A nanobody against a response regulatory domain

The surface this nanobody covers is a stretch of helix and the loops near it, on a response regulatory domain-containing protein from a marine sediment metagenome.

Target sequence: MKILLAEKRKNHISAVKLALTQIKDCECKKISSIIIADDIKKLDKKLKKEKPDILILDGDFISYQTKENISPLKALYPEMSILILTTSFKQEKKFTKVGIEDFISKDSAEKFYNEMVIFLNKESNKKRNR

Starting nanobody: QVQLQESGGGLVQAGGSLRLSCKASGIIFSRNFFTWYRQAPGKERELVALIMPGGIAFTVDSVKGRFTISRDNVQNTVYLEMNNLKPEDTAVYYCNAEPSSDPVQYWGQGTQVTVSS

Backbone model:
Amino acid sequence: MKILLAEKRKNHISAVKLALTQIKDCECKKISSIIIADDIKKLDKKLKKEKPDILILDGDFISYQTKENISPLKALYPEMSILILTTSFKQEKKFTKVGIEDFISKDSAEKFYNEMVIFLNKESNKKRNR
Amino acid sequence: QVQLQESGGGLVQAGGSLRLSCKASGIIFSRNFFTWYRQAPGKERELVALIMPGGIAFTVDSVKGRFTISRDNVQNTVYLEMNNLKPEDTAVYYCNAEPSSDPVQYWGQGTQVTVSS
């Protein structure tokens, strides 16, 4: 699985990368690369170039106009799964309105690791069944 | 004004232990990601350990099992417990803070750790 992480904050990038590389209880050992986009122009270029299986998107990466910015991604990349990482429980509503169903809170220390494992196992199974 | 002050560095024999402290002021401590970086002479600064606001901690493979990062939200202090120190751990260690909401990083002045054989 090729993962694109869209995040502006360097310590948040490091935390997610470390979590992804240190997950031991996951059958998702097929993470082949983790690509970083720290701004919207890099995100667009890297989506086109790399065509990742998973976009992990920080909830604050696109600060407004969520429908106009997120809905085209689902149409342009229908095979790509989108996971939202949130720092606030309030962020989920704006993304569910545009059909995003996968969320993990960065503020839930106990759940962050386990929910990431569950998500990655689900995506690994989808790839096998295609 | 945000300030990060490292302390606890020094000279130690190989196999020894040190505890680094990073006292933070001017920030909402409980809402920050904290990271320890280190920089050896002539090398690039590298991440060593990170702790999230919720208390999840990570260490890089080269120090895993020897170093532990922790935070004390009452004392507004981040710690790096360093055990079984090796000469290759010799570096200036920097404390770094980044808020959950903003892509702004704050840096301490650094503290020297020297491990002799």

On the target, the helix presents Asn11, His12, Ala15, Leu18, Ala19 and Gln22, with Lys8, Arg9 and Lys10 at one end and the segment from Lys106 to Phe112 alongside. All structures and outcomes here are computed rather than measured, with each effect inferred from a predicted complex.

Residues are numbered sequentially along each chain, not by an antibody scheme. Every substitution is in the binder, and each candidate is built on and compared with the reference, the best design so far.

1. Does Phe33→Thr tend to improve or spoil binding to the target? It is predicted to spoil it. In the reference, this CDR1 phenylalanine lies against the target's Asn11, His12 and Ala15, and its backbone hydrogen-bonds to Asn11. The candidate cannot be placed with confidence, so its contacts are unknown. Threonine is probably too short and polar to cover the same patch of helix.

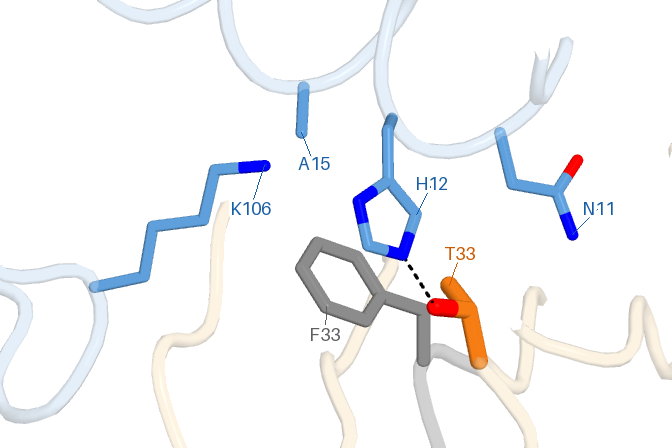
Phe33→Thr near the target's Asn11, His12, Ala15 and Lys106, with the old side chain gray, the new one orange and target residues blue. Dashes in these pictures mark polar contacts in a single prediction; the text follows the consensus of the predictions, so the two can differ.

2. What do you predict Ile56→Lys with Phe58→Ala does to target engagement? Probably weaker engagement. Both are in CDR2, where Ile56 rests on the target's Ala109 and Phe112, and Phe58 on its Leu18 and Ala19. No dependable arrangement emerges for the candidate. Putting a charge on one nonpolar patch and stripping a ring from the other could each be costly.

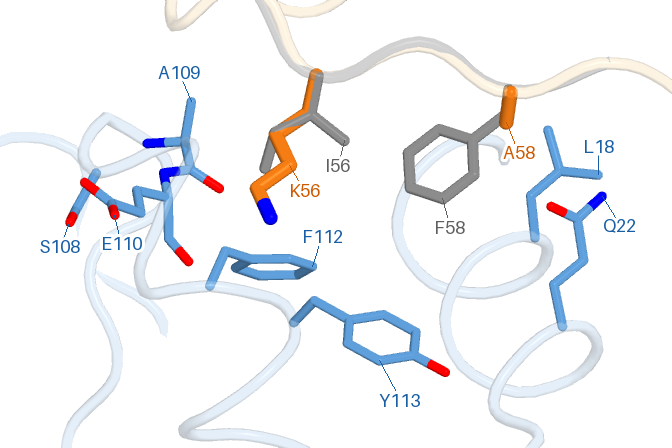
Ile56→Lys and Phe58→Ala, laid onto the reference pose, with the target's Leu18, Gln22, Ala109 and Phe112.

3. What is your verdict on Phe33→Ser with Ala97→Tyr: a help, a hindrance or neither? A predicted hindrance. Serine gives up the ring that covers the target's Asn11, His12 and Ala15, while tyrosine adds bulk at a CDR3 position that only grazes Asn11. The complex is too uncertain to read. The result resembles that of threonine at 33, although the tyrosine may contribute.

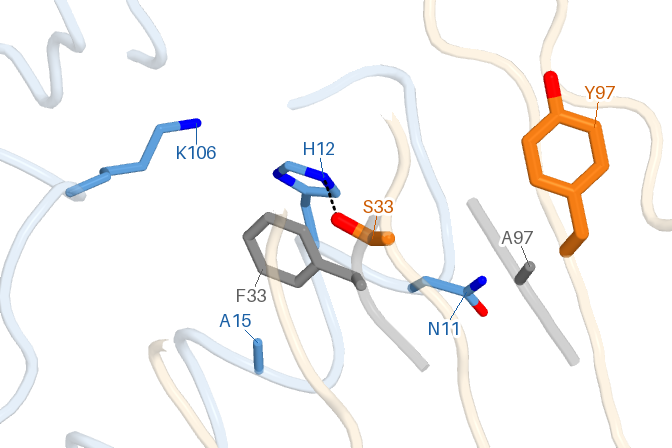
Phe33→Ser and Ala97→Tyr with the target's Asn11, His12, Ala15 and Lys106.

4. How would you describe the impact of Thr35→Ile with Glu98→Asp on binding? Negative, most likely. Thr35 in CDR1 hydrogen-bonds to the target's Asn11. Glu98 in CDR3 lies along the target's Arg9, Lys10 and Asn11, bonding to the backbone of the latter two. Isoleucine has no hydroxyl and aspartate has less reach, but without a trustworthy model of the candidate, either could be responsible.

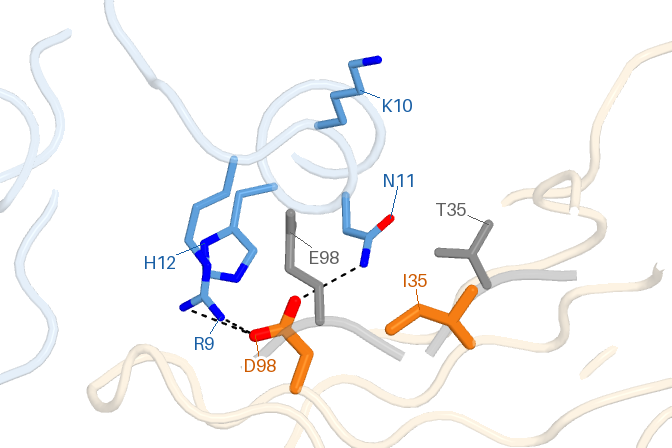
Thr35→Ile and Glu98→Asp with the target's Arg9, Lys10, Asn11 and His12.

5. Would Phe58→Ile tend to improve binding or spoil it? The prediction is that it spoils it. Phe58 covers the target's Leu18 and Ala19, and with isoleucine the binder finds no convincing placement. Since both residues are hydrophobic, the size or flat shape of the ring appears to matter here.

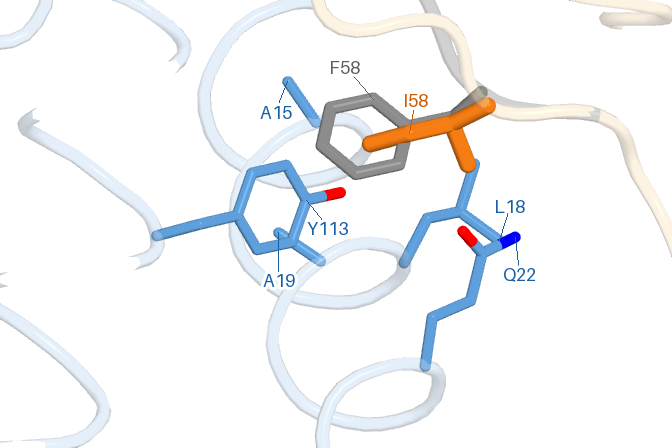
Phe58→Ile with the target's Ala15, Leu18, Ala19, Gln22 and Tyr113.

6. What follows for engagement from Phe33→Asn with Pro103→Gln? Probably weaker engagement. Phe33 sits on the target's helix, whereas Pro103 in CDR3 only brushes the target's Lys8 and Arg9. The new contacts cannot be established. Another small polar residue at 33 is the likelier cause, though this pair does not isolate it.

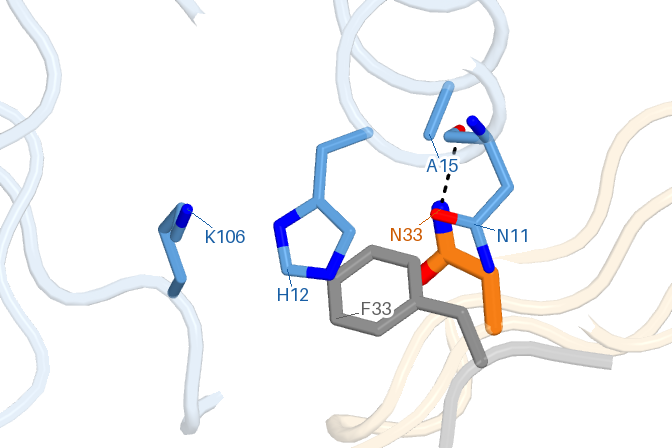
Phe33→Asn with the target's Asn11, His12, Ala15 and Lys106.

7. Is Pro103→Met a help, a hindrance or neither? Neither, really, in the prediction. Methionine lies against the target's Lys8 and Arg9, which proline hardly reaches. The binder's Tyr37 gains a hydrogen bond to the target's Asn11 and its Glu98 meets His12, but its Gln105 loses both Lys10 and the bond to Asn11. Gains and losses seem to cancel, and Pro103 stays.

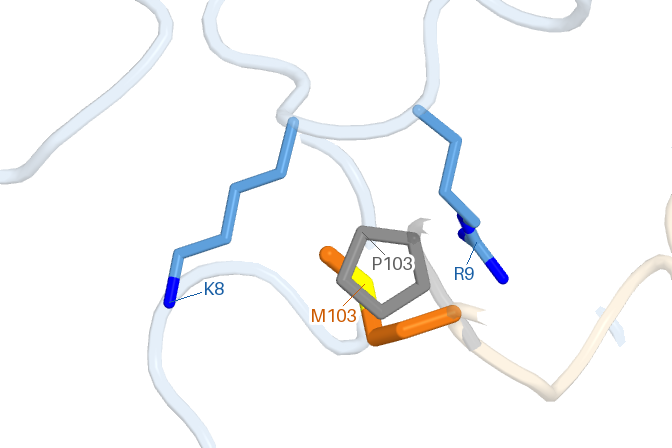
Pro103→Met with the target's Lys8 and Arg9.

8. What impact do Pro53→Gln and Pro103→Arg have together? Negative, most likely. Both prolines are marginal to the interface, Pro53 in CDR2 near the target's Asp107 and Pro103 near its Lys8 and Arg9. The candidate's position is unresolved. Arginine could be repelled by those two positive residues, but the glutamine cannot be ruled out.

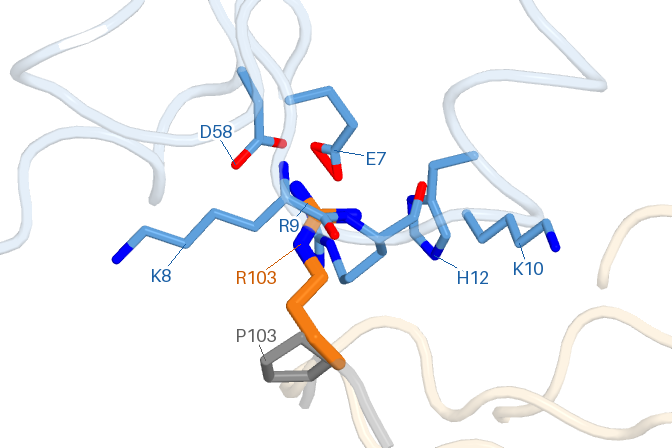
Pro103→Arg, laid onto the reference pose, with the target's Glu7, Lys8, Arg9, Lys10 and His12.

9. Does Pro53→Glu tend to improve or spoil binding? It seems to do neither in the model. A faint contact with the target's Asp107 becomes a faint one with its His12. The binder's Ile56 picks up the target's Lys106 and Ser108, and its framework Lys64 no longer sits near the like charge of the target's Lys24. These shifts bring no clear benefit, so Pro53 is kept.

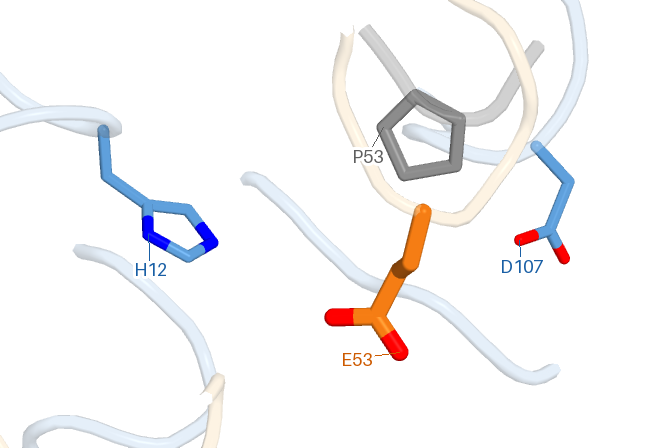
Pro53→Glu with the target's His12 and Asp107.

10. Can you predict the consequence of Thr35→Asn with Gly55→Ser? Probably weaker engagement. Thr35 bonds to the target's Asn11, and Gly55 in CDR2 just skims its Ala109. No reliable complex is obtained. Asparagine may not reproduce threonine's bonding geometry, or serine may restrict a loop that relies on glycine's flexibility.

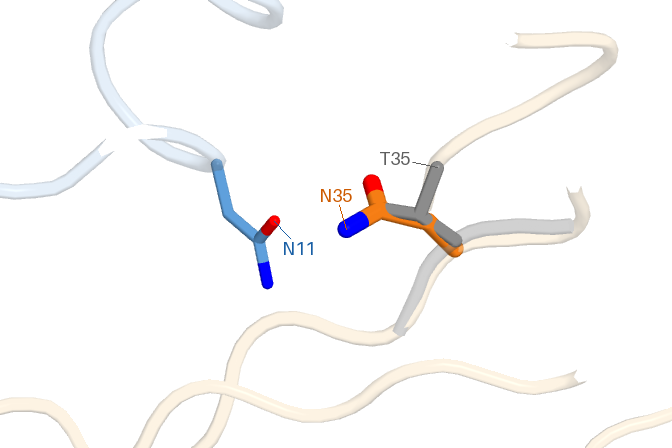
Thr35→Asn with the target's Asn11.

11. What is your verdict on Ile56→Thr? A predicted help. Isoleucine offers only nonpolar contact with the target's Ala109 and Phe112. Threonine gives up Phe112, stays against Ala109 and adds a hydrogen bond to that residue's backbone. A similarly branched side chain with a hydroxyl seems well suited to this exposed stretch of main chain. The candidate becomes the reference.

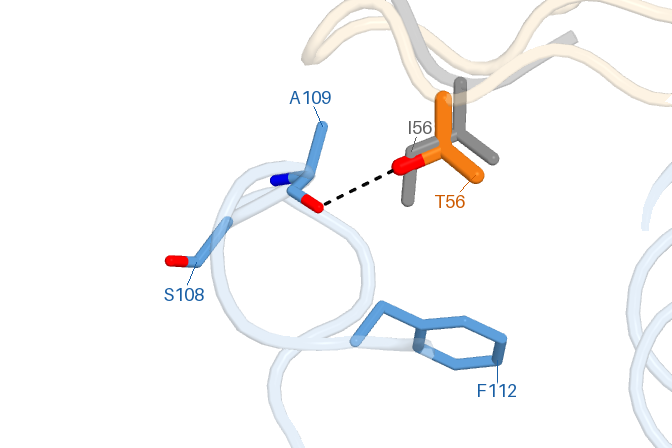
Ile56→Thr with the target's Ser108, Ala109 and Phe112.

12. How would you describe the impact of Phe33→Thr with Met52→Tyr? Strongly negative, most likely. In the reference, Phe33 covers the target's Asn11, His12 and Ala15, while Met52 in CDR2 fits among its Ala15, Lys106 and Phe112. The candidate has no credible placement. Threonine at 33 has already fared badly alone, and a rigid tyrosine may also fit poorly where methionine can bend.

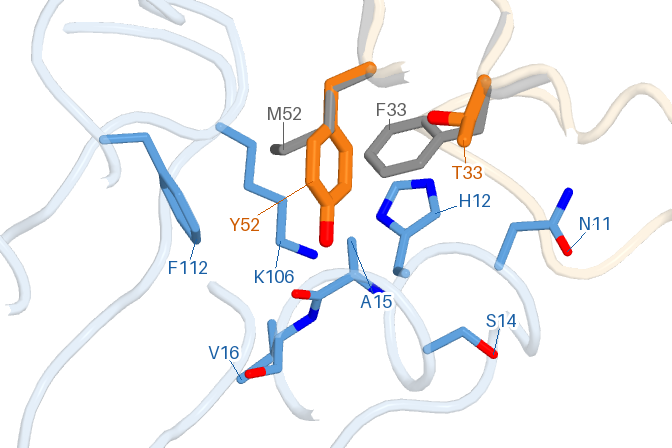
Phe33→Thr and Met52→Tyr, laid onto the reference pose, with the target's Asn11, His12, Ala15, Lys106 and Phe112.

13. Do Thr56→Ile and Ala57→Pro tend to improve or spoil binding? They are predicted to spoil it. Isoleucine cannot make threonine's hydrogen bond to the target's Ala109 backbone, and Ala57 has no lasting contact to lose. The binder's placement becomes uncertain. Because the starting design has Ile56 and still yields a readable complex, proline may be distorting CDR2 as well.

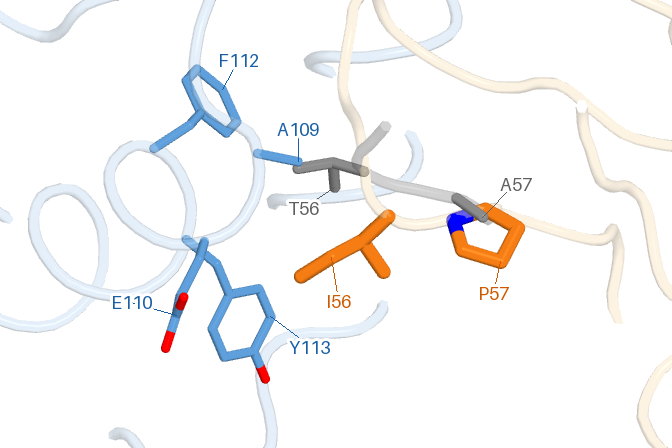
Thr56→Ile and Ala57→Pro with the target's Ala109, Glu110, Phe112 and Tyr113.

14. What do you predict for engagement after Phe33→Met with Thr59→His? Probably much stronger engagement. Methionine keeps the target's Asn11 and His12 but leaves Ala15. Histidine, in CDR2, retains threonine's backbone hydrogen bond to the target's Gln22. The binder's Met52 trades the target's Ala15 and Phe112 for His12 and Asp107, its Gly54 backbone bonds to Asp107, and its Phe58 leaves Leu18. CDR2 appears to settle more favorably against the Asp107 loop, though neither substitution can be credited alone. Both enter the new reference.

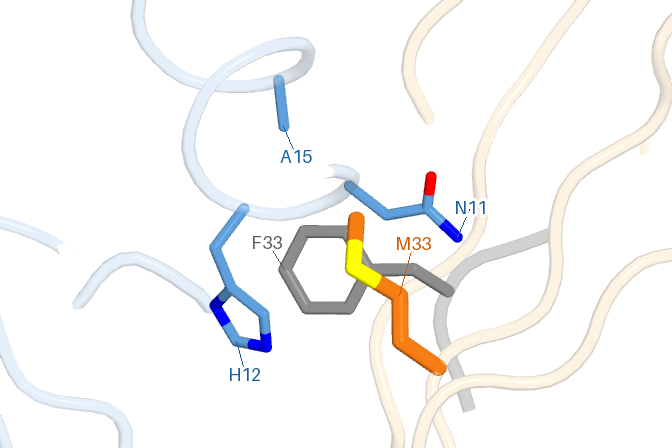
Phe33→Met with the target's Asn11, His12 and Ala15.

15. Would you call Asp102→Arg a help, a hindrance or neither? A large hindrance, as modelled. Old and new residues alike make only slight contact with the target's Arg9 from CDR3. Farther away, the binder's Leu50 loses the target's Asn11, its Met52 loses Asp107, and its Thr56 backbone no longer bonds to Asp107. Reversing the charge near the target's basic patch may shift the whole binder, but the local contacts do not explain so large an effect.

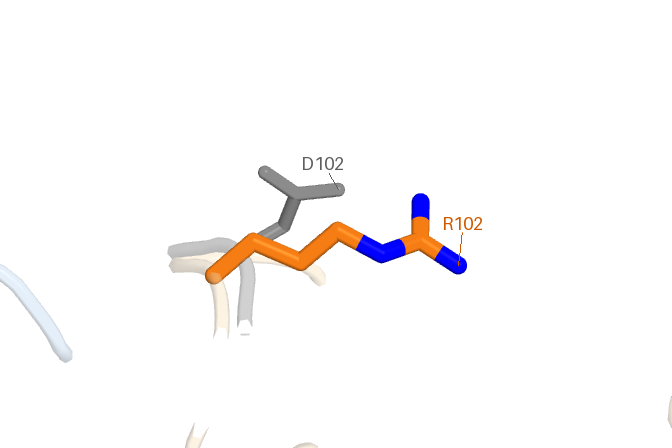
Asp102→Arg, with no target residue close enough to be drawn.

16. What is the impact of Thr35→Ala with Gly55→Gln on binding? Negative, most likely. Alanine loses threonine's hydrogen bond to the target's Asn11, and glutamine loses glycine's light touch on its Asp107. The binder's Met52 also leaves Asp107, as do the backbone bonds from Gly54 and Thr56. Thr56 gains the target's Ser108 and a bond to the Lys106 backbone, and the binder's Leu50 gains Ser14, apparently without making up the loss.

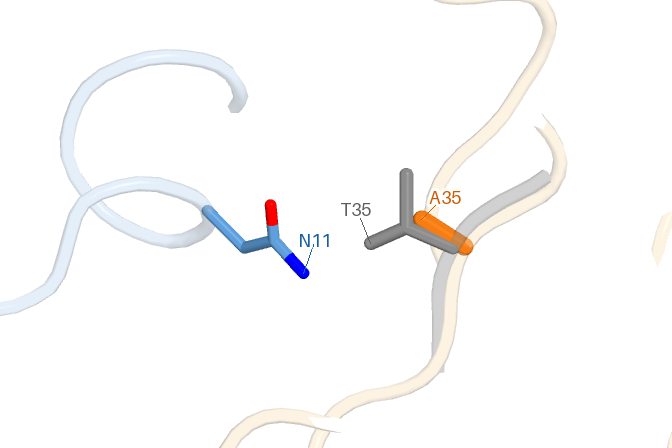
Thr35→Ala with the target's Asn11.

17. Does Gly55→Gln by itself tend to improve or spoil binding? It is predicted to spoil it badly. Glutamine finds no stable partner, and the binder's Met52 and Gly54 again lose the target's Asp107, while its Leu50 moves from the target's Asn11 to Ser14. Glycine probably allows the turn that presents CDR2 to Asp107. This substitution is enough to account for the previous candidate's decline, so that result does not show that Thr35 is essential.

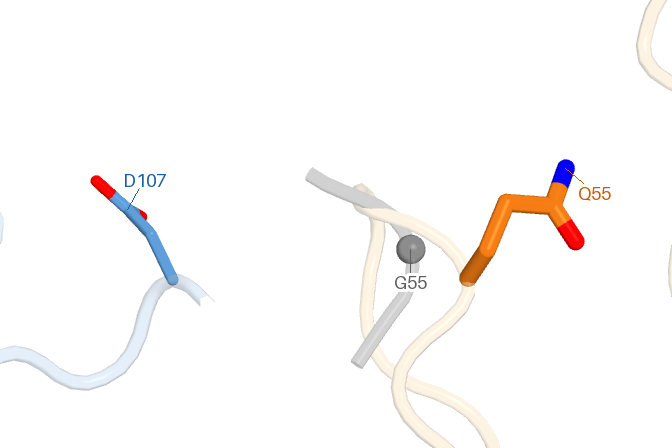
Gly55→Gln with the target's Asp107.

The best design overall is candidate 14, which carries Phe33→Met, Ile56→Thr and Thr59→His. It is predicted to bind far better than the starting nanobody, with moderate confidence in the modelled interface.

Final nanobody: QVQLQESGGGLVQAGGSLRLSCKASGIIFSRNMFTWYRQAPGKERELVALIMPGGTAFHVDSVKGRFTISRDNVQNTVYLEMNNLKPEDTAVYYCNAEPSSDPVQYWGQGTQVTVSS

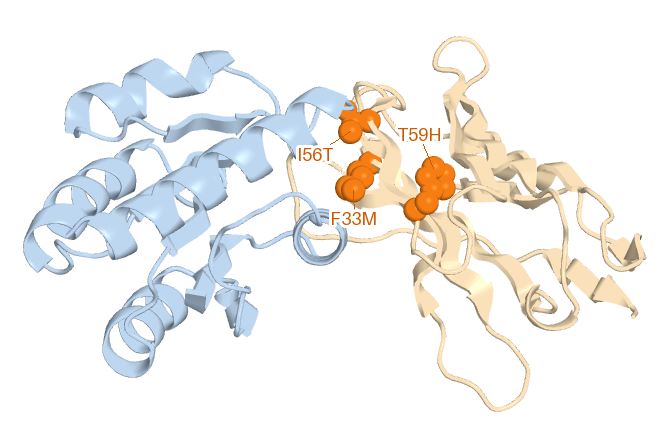
The whole final complex, with the target pale blue, the binder pale orange and the side chains that differ from the start as orange spheres.

What does this target want from a binder? The predictions favor polar partners around its Asn11, which receives hydrogen bonds from the binder's Thr35, Tyr37, Asn96, Glu98 and Gln105, although none of these is tested alone. They also favor a sizeable nonpolar residue at binder position 33, methionine in the best design, over the target's Asn11 and His12.

Along the target's Lys106 to Ala109, the predictions favor a close-fitting CDR2, with flexible Met52, the Gly54 backbone bonded to Asp107, glycine at 55 and a small hydroxyl-bearing residue at 56. An aromatic ring suits binder position 58, which ends up against the target's Ala15, Ala19 and Phe112. His59 reaches the target's Gln22 through its backbone, so its side-chain preference remains open.

Binder positions 53 and 103 tolerate glutamate and methionine, respectively, without clear gain. The predictions argue against short polar residues at 33, a smaller side chain at 58, replacing Gly55, and added positive charge in CDR3 near the target's Lys8, Arg9 and Lys10.